# Mutating a minibinder against a hemerythrin domain

The starting design is a 63-residue, two-helix minibinder that lies across a largely helical face of its target, a hemerythrin domain-containing protein from Streptosporangiales.

Target sequence: MHLRLREELAALREDVDTHLDGGPRRPRDLRTHCLAFCSALQRHHTGEDGGAFPALAEQFPGLRPVLDELRRDHVLVEDSLRRLQALLDDLDEKADATEVRTELDSLAALMETHFVYEEKRIVAALNGLKVPGWDRTRPDFLRIG

Starting design: MSAEEQIKEFIKVMERLIKESEEMLEEVKNEPDPEKREERRAEIESMKFFFEDLYELLKRQLQ

Backbone model:
Amino acid sequence: MHLRLREELAALREDVDTHLDGGPRRPRDLRTHCLAFCSALQRHHTGEDGGAFPALAEQFPGLRPVLDELRRDHVLVEDSLRRLQALLDDLDEKADATEVRTELDSLAALMETHFVYEEKRIVAALNGLKVPGWDRTRPDFLRIG
Amino acid sequence: MSAEEQIKEFIKVMERLIKESEEMLEEVKNEPDPEKREERRAEIESMKFFFEDLYELLKRQLQ
């Protein structure tokens, strides 16, 4: 899923750049593409928050703090999407592909940071589940088996 | 349990979650409302893709 979303965002950013090079003649086509991407990203996070993360928390209760952190990251992404959608709702030719590109660049950086963090953080938390209590100087997990 | 054995256990959990997601996708075909059917299908598919991504990340740790 992350790979597909990365590819879709890259395609959208290229579409915006092409629009800027060719002039502002097609703002409604750009708007449609941006809104489709916003919907895809929102659905991805809804699926995580409402489905995948609860299932992981049931299997691995020790992941709950990490999953809660990731849900907070989703709020930041949602805020960025809301700003992009507001630019698109105010769309006439003047409100304008440059502002959309700036917000997309910000969203791309946020998404990449979040996707990398999510992937690494969940795996690191899984690997740590059998570590003995953090208040010990020596792990007992090898002794317990 | 070695780190390698622990990763293999996590992979087994992902395989089970993926299989359960596939079963849910078959069951959603029985929803008579086409709009609800598609909404539910997309939710389940998104969840399955997440487990598949995590499965692949864990497999890379073995290699």

The binder's first helix sits by the target's Leu56, Gln59 and Phe60. Its second runs from the target's Gly51 and Ala52 over Ile122 and Leu126 to Asn127, passing the N-terminus on the way. Every structure and outcome here is computed by a prediction model, not measured in an assay. Each candidate is compared with the parent sequence, the best design up to that point.

1. The binder's Gln6 rests against the target's Lys130, while Ser46 grazes its Met1, Arg43, His44 and Gly47. Does Q6L+S46F weaken or strengthen the predicted association? It weakens it greatly, and no reliable pose emerges. Phenylalanine may crowd the serine's spot, though losing the polar glutamine could also matter.

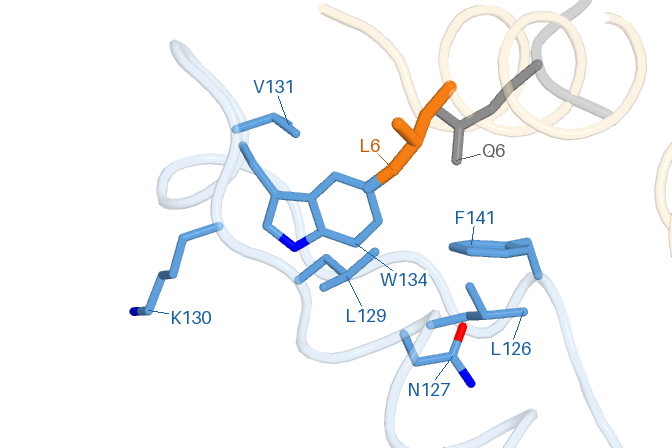
Q6L near the target's Leu129 and Lys130, with the old side chain gray, the new one orange and target residues blue. In every panel, a dashed line is a polar contact in that particular model; a bond that most other predictions lack is treated as absent in the text.

2. The binder's Phe51 lies on the target's Ala52 and Leu56, and Asp53 hydrogen-bonds to the backbone of the target's Met1. Is F51Y+D53L predicted to bind more strongly than the parent sequence? No, far more weakly, and its placement is uncertain. Leucine cannot make that hydrogen bond, and tyrosine may push a hydroxyl into a greasy contact.

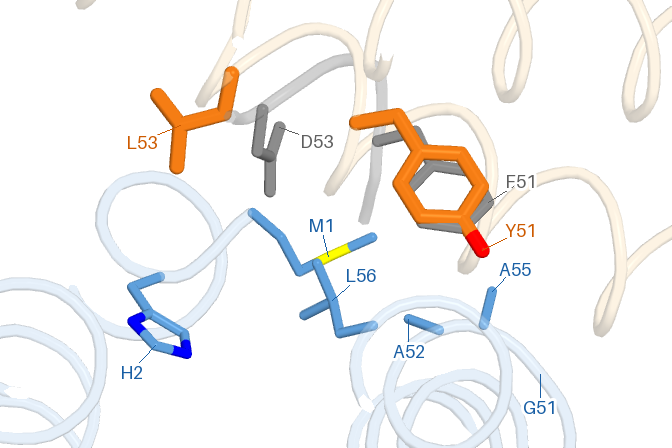
F51Y+D53L beside the target's Met1, Ala52 and Leu56.

3. The binder's Ala42 brushes the target's Arg43, Ser46 skims the nearby surface, and Asp53 holds the N-terminal backbone. What does A42P+S46V+D53V do to predicted affinity? It lowers it. Pro42 meets the target's Arg43, Val46 its His44 and Gly47, and Val53 its Glu119, but the binder's Leu58 leaves Leu126. The new packing may not repay a lost hydrogen bond and a proline within a helix.

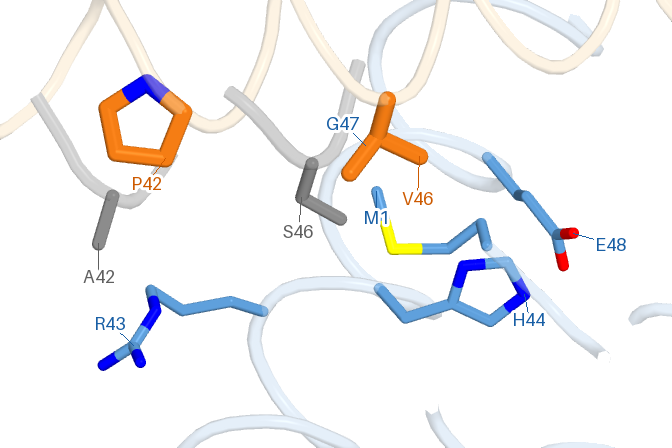
S46V and A42P near the target's Arg43, His44 and Gly47.

4. The binder's Met1 has no steady partner, Val13 touches the target's Gln59 and Phe60, Arg16 hydrogen-bonds to Gln59, and Leu58 meets Leu126. Is modelled binding tighter, looser or the same with M1A+V13I+R16F+L58I? Looser. The pose shifts: Ile13 and Phe16 reach the target's Trp134, and the binder's Glu20 forms a salt bridge with Arg138. Meanwhile Phe49 and Asp53 let go of the target's Met1, apparently a poor trade.

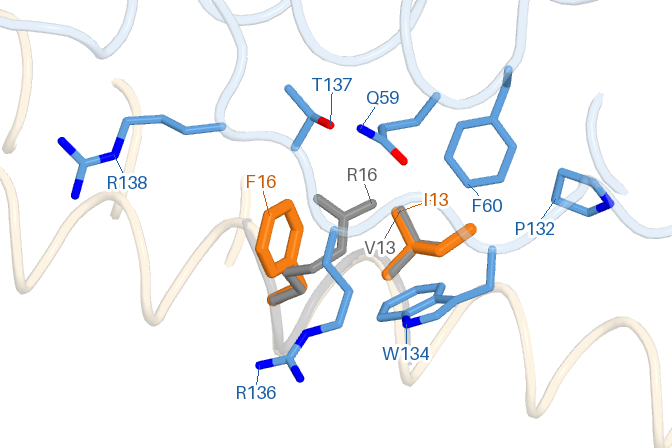
V13I and R16F near the target's Gln59, Trp134 and Arg136, with the old binder laid onto the new pose.

5. The binder's Ser46 sits lightly by the target's His44, Phe49 touches its Met1, and Phe50 nestles among Glu48, Ala52, Phe53, Leu56 and Ile122. Does S46H+F49L+F50R weaken or strengthen the computed association? It weakens it sharply, leaving no dependable pose. Arginine is the natural suspect, since it would bring a charge into a mostly hydrophobic pocket.

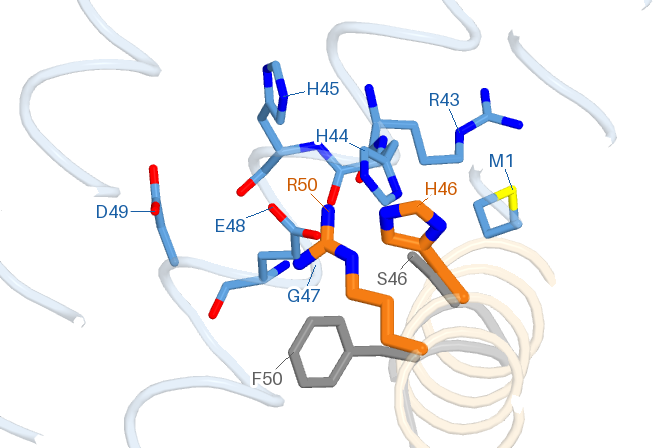
F50R and S46H near the target's His44 and Glu48, with the variant laid onto the earlier design's pose.

6. The binder's Met1 is free, while Val13, Phe49 and Leu58 touch the target's Gln59 and Phe60, Met1, and Leu126, respectively. Is M1G+V13L+F49L+L58V a stronger predicted binder? No, much weaker, and the model cannot place it with confidence. The substitutions at the interface all stay hydrophobic, so shape may matter, but no single cause stands out.

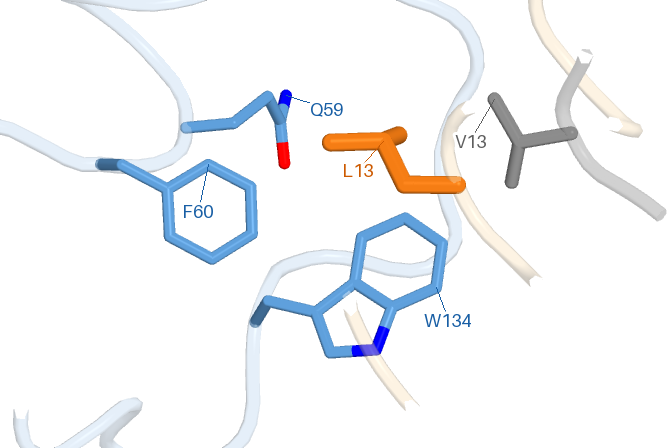
V13L beside the target's Gln59, Phe60 and Trp134.

7. The binder's Leu17 leans on the target's Gln59, Ala42 just reaches Arg43, and its own Met1 remains unengaged. What does M1P+L17F+A42G do to expected affinity? It raises it, and this becomes the parent sequence. Phe17 keeps the target's Gln59 and adds Ala55 and Leu142, while Pro1 and Gly42 gain nothing. The ring's broader coverage is the likeliest explanation, although it is not tested alone.

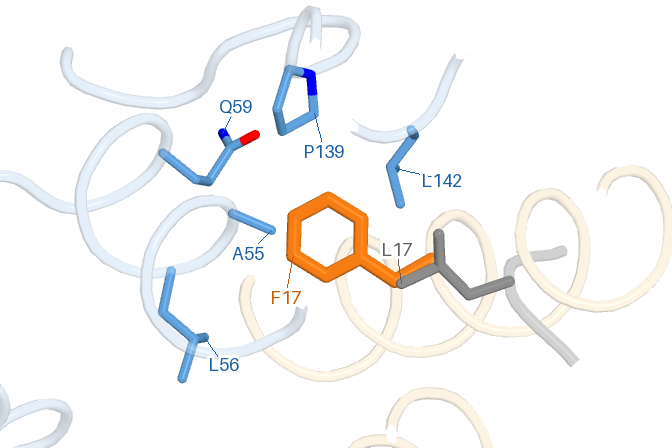
L17F among the target's Ala55, Gln59 and Leu142.

8. The binder's Phe17 now spans the target's Ala55, Gln59 and Leu142, and Phe50 fills the pocket by Phe53. Glu9 has no regular partner, and Ser46 makes only glancing contact. Is predicted binding tighter, looser or the same with E9Q+F17M+S46D+F50W? Far looser, with no trustworthy pose. Tryptophan may overfill the pocket, and methionine gives up the ring at 17.

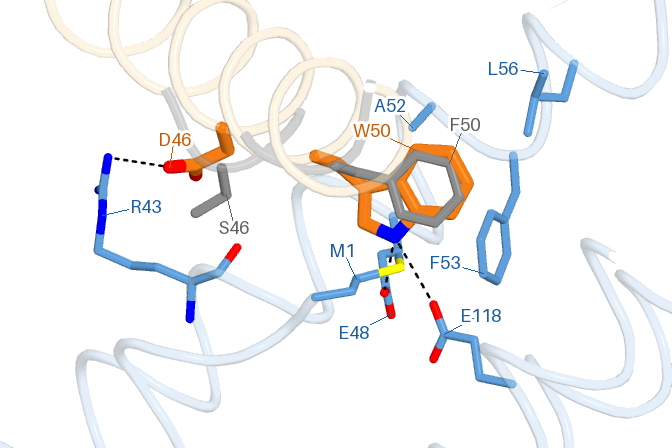
F50W and S46D near the target's Arg43, Glu48 and Phe53.

9. The binder's Glu20 touches the target's Leu142, Met47 covers Gly51, Ala52 and Leu142, and Phe51 meets Ala52. Glu27 stays clear of the target. Does E20W+E27Y+M47F+F51W weaken or strengthen the modelled association? It weakens it severely, and no convincing pose remains. The target's glycine and alanine let a helix approach closely, so bulkier rings may prop the partners apart.

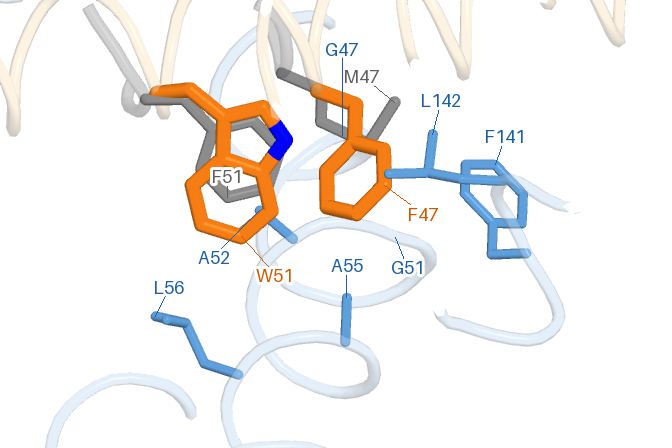
M47F and F51W over the target's Gly51, Ala52 and Leu56.

10. The binder's Phe10 sits against the target's Phe60 and Leu126, Gly42 grazes Arg43, and Glu27 has no partner. Is F10L+E27W+G42E predicted to be a stronger binder? No, far weaker. Leu10 keeps the same neighbours, Glu42 rests on the target's Arg43, and Trp27 finds nothing. The binder's Glu43, Leu58 and Gln61 lose their packing on the target's Thr46, Leu126 and Val123, suggesting a poorer seat for the second helix.

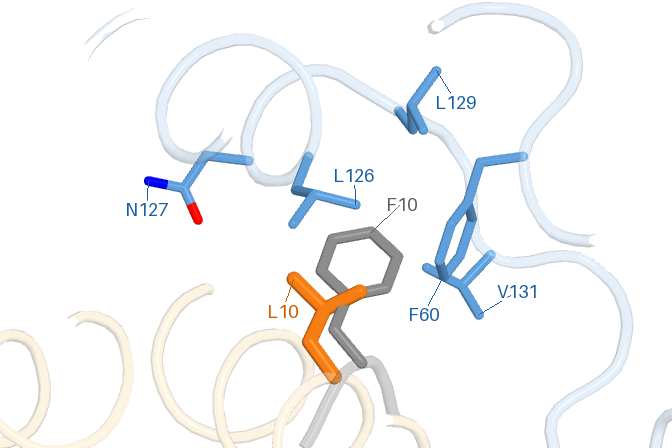
F10L between the target's Phe60 and Leu126.

11. The binder's Phe10 bridges the target's Phe60 and Leu126, Asp53 now only skims its Met1 and His2, and Arg40 is unengaged. What does F10V+R40L+D53M do to computed affinity? It lowers it. Val10 retains both partners, Met53 reaches the target's His2 and Glu119, and Leu40 stays free. The binder's Gln6 loses its hydrogen bonds to the backbone of Leu126 and Leu129, and Leu54 leaves Leu126, which may contribute.

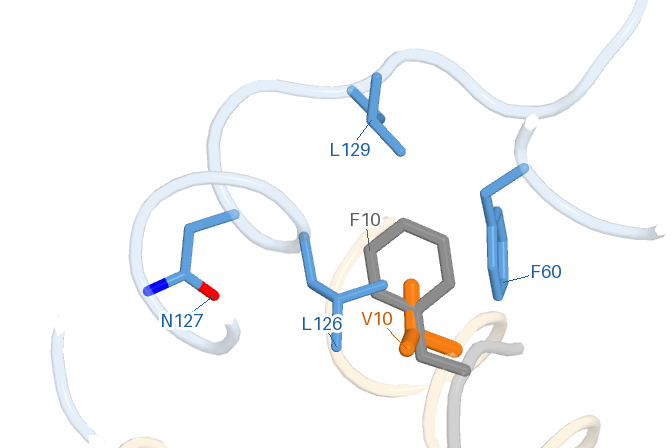
F10V near the target's Phe60, Leu126 and Leu129.

12. The binder's Phe50 occupies the pocket lined by the target's Phe53, Leu56 and Ile122, Ile44 brushes Ile144, and Glu39 has no steady contact. Is predicted binding tighter, looser or the same with E39D+I44L+F50S? Much looser. Ser50 merely grazes the target's His44, Glu48 and Ala52, while Asp39 and Leu44 find no partners. The binder's Gln6 and Gln61 also lose hydrogen bonds to Leu126 and Asn127. An emptied pocket is the probable cause.

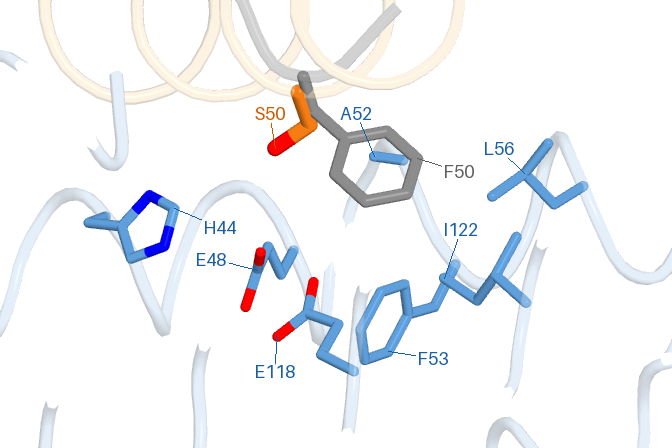
F50S facing the target's Ala52, Phe53, Leu56 and Ile122.

13. The binder's Phe17 covers the target's Ala55, Gln59 and Leu142, while Gln61 touches Val123 and hydrogen-bonds to Asn127. Does F17R+Q61R weaken or strengthen the expected association? It weakens it greatly, and the model finds no credible placement. Both mutations put a long, charged side chain against uncharged partners, and either could be responsible.

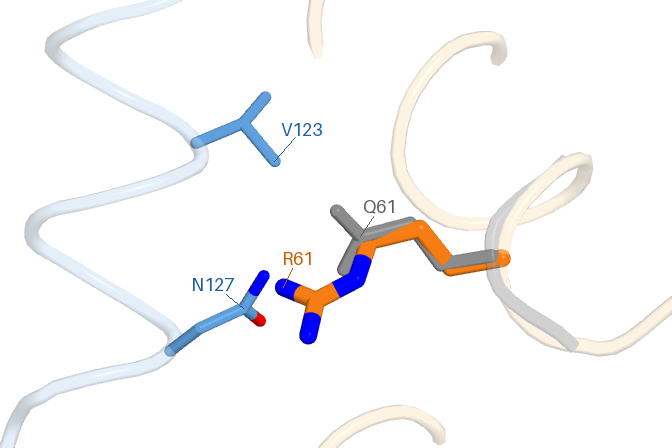
Q61R beside the target's Val123 and Asn127, with the variant laid onto the earlier design's pose.

14. The binder's Phe10 contacts the target's Phe60 and Leu126, and Phe50 reaches from Glu48 and Ala52 to Phe53, Leu56 and Ile122. Is F10Y+F50L a stronger predicted binder? Yes, stronger, and it becomes the parent sequence. Tyr10 keeps its packing and adds a hydrogen bond to the backbone of the target's Leu126, while the binder's Gln6, Leu54 and Leu58 lose interactions with that residue. Leu50 settles against the target's Phe53, Glu119 and Ile122, and the binder's Asp53 and Leu54 also meet Glu119. Leucine may let the helix seat better, but the pair shares the credit.

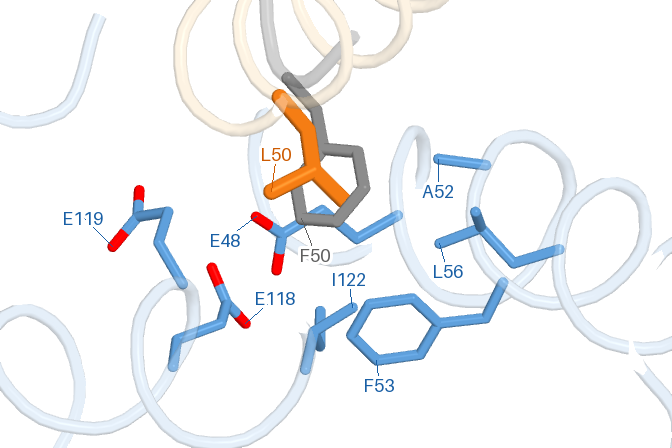
F50L among the target's Phe53, Glu119 and Ile122.

15. The binder's Tyr10 touches the target's Phe60 and both packs against and hydrogen-bonds to Leu126. Glu27 and Glu45 have no steady partners. What does Y10N+E27A+E45L do to predicted affinity? It leaves it about unchanged, so the parent sequence stays. Asn10 keeps only the target's Phe60, Ala27 and Leu45 remain free, and the binder's Gln6 loses its bond to Leu129. The contacts do not explain this tolerance, but tyrosine's hydrogen bond appears dispensable here.

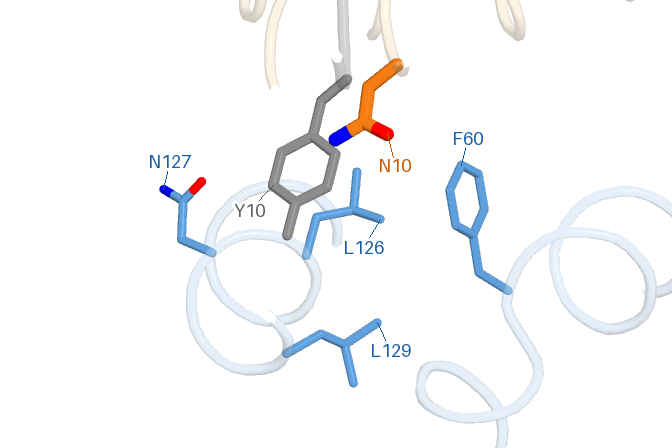
Y10N near the target's Phe60 and Leu126.

16. The binder's Ser46 now hydrogen-bonds to the target's His44, Phe49 lies on its Met1, and Glu9 and Glu39 are unengaged. Is modelled binding tighter, looser or the same with E9Y+E39D+S46A+F49E? Tighter, and this becomes the parent sequence. Tyr9 hydrogen-bonds to the target's Gln59 and rests on Phe60, Asp39 forms a salt bridge with Arg43, and Ala46 still touches His44. Glu49 hydrogen-bonds to the backbone of the target's Met1 and His2, a natural fit for an acid beside a chain's amino end. These polar contacts plausibly act together; E39D also appears in candidate 12, without the salt bridge.

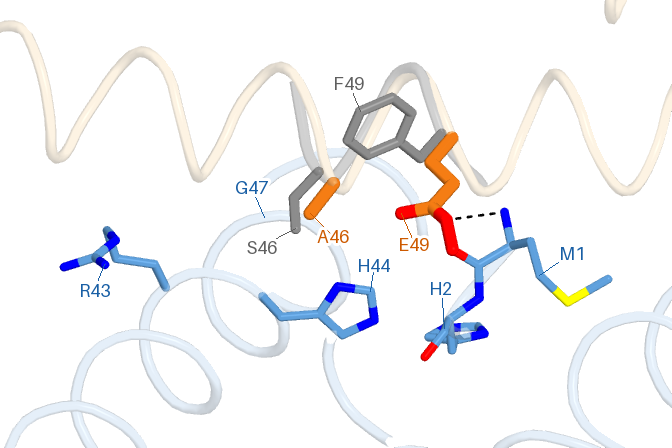
S46A and F49E beside the target's Met1, His2 and His44.

17. The binder's Leu50, Phe51 and Leu54 together cover the target's Ala52, Phe53, Leu56, Glu119 and Ile122. Does L50G+F51H+L54I weaken or strengthen the predicted association? It weakens it drastically, with no reliable pose. Glycine removes a side chain, histidine adds polarity and isoleucine changes the branching, probably dismantling the hydrophobic centre between them.

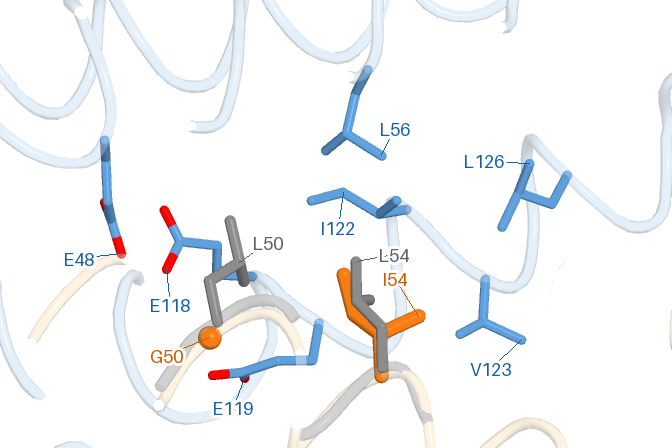
L54I and L50G near the target's Leu56 and Ile122, with the variant laid onto the earlier design's pose.

18. The binder's Arg16 hydrogen-bonds to the target's Gln59, while Ser2, Glu20 and Asn30 make no lasting contact. Is S2T+R16E+E20Q+N30Q predicted to bind more strongly? No, about equally, so the parent sequence stays. Glu16 loses the bond, Gln20 picks up the target's Phe141 and Leu142, and Thr2 and Gln30 remain free. The loss and gain may cancel, or both may be minor.

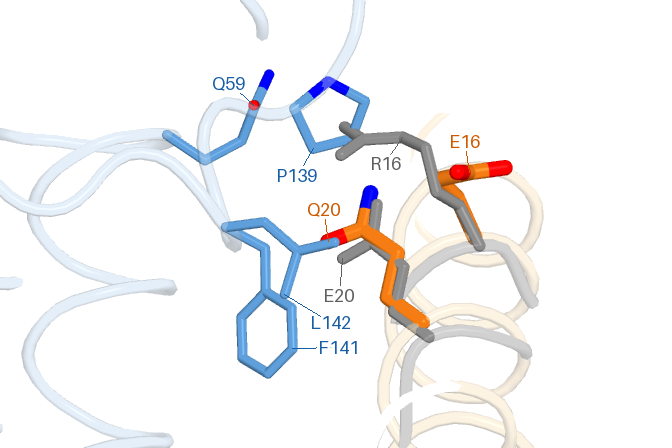
R16E and E20Q near the target's Gln59, Phe141 and Leu142.

The best design overall is candidate 16, which carries M1P+E9Y+F10Y+L17F+E39D+A42G+S46A+F49E+F50L. Its modelled interface is confident, and it is predicted to bind far better than the start.

Final design: PSAEEQIKYYIKVMERFIKESEEMLEEVKNEPDPEKREDRRGEIEAMKELFEDLYELLKRQLQ

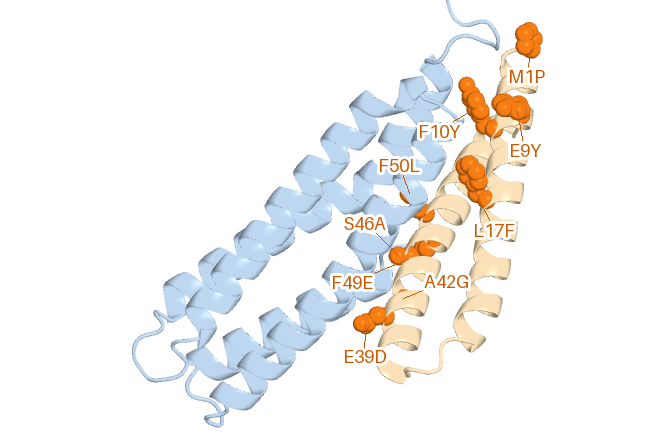
The final complex, with the target pale blue, the binder pale orange and side chains that differ from the start as orange spheres.

What does this target want? Because the mutations come in groups, the lessons are inferences. The predictions favor a hydrophobic centre on the binder's second helix, with Met47, Leu50, Phe51 and Leu54 covering the target's Ala52, Phe53, Leu56 and Ile122, and Leu57 and Leu58 reaching Val123. Position 50 accommodates leucine or phenylalanine, whereas every candidate with glycine, serine, arginine or tryptophan there fares far worse.

On the first helix, they favor the binder's Tyr9 and Phe17 around the target's Gln59. Position 10 is less clear: the best design has tyrosine and asparagine is tolerated, yet leucine and valine appear only in setbacks. At the rim, they favor a small alanine at 46 and polar partners for the target: Asp39 for Arg43, Glu49 and Asp53 for the N-terminal backbone, and Gln6 and Gln61 for Leu129 and Asn127.

The predictions argue against bulk at binder positions 46 and 47, replacing Phe51, hydrophobic residues at 53, and arginine at 17 or 61. Above all, they favor keeping the central pocket filled without crowding it.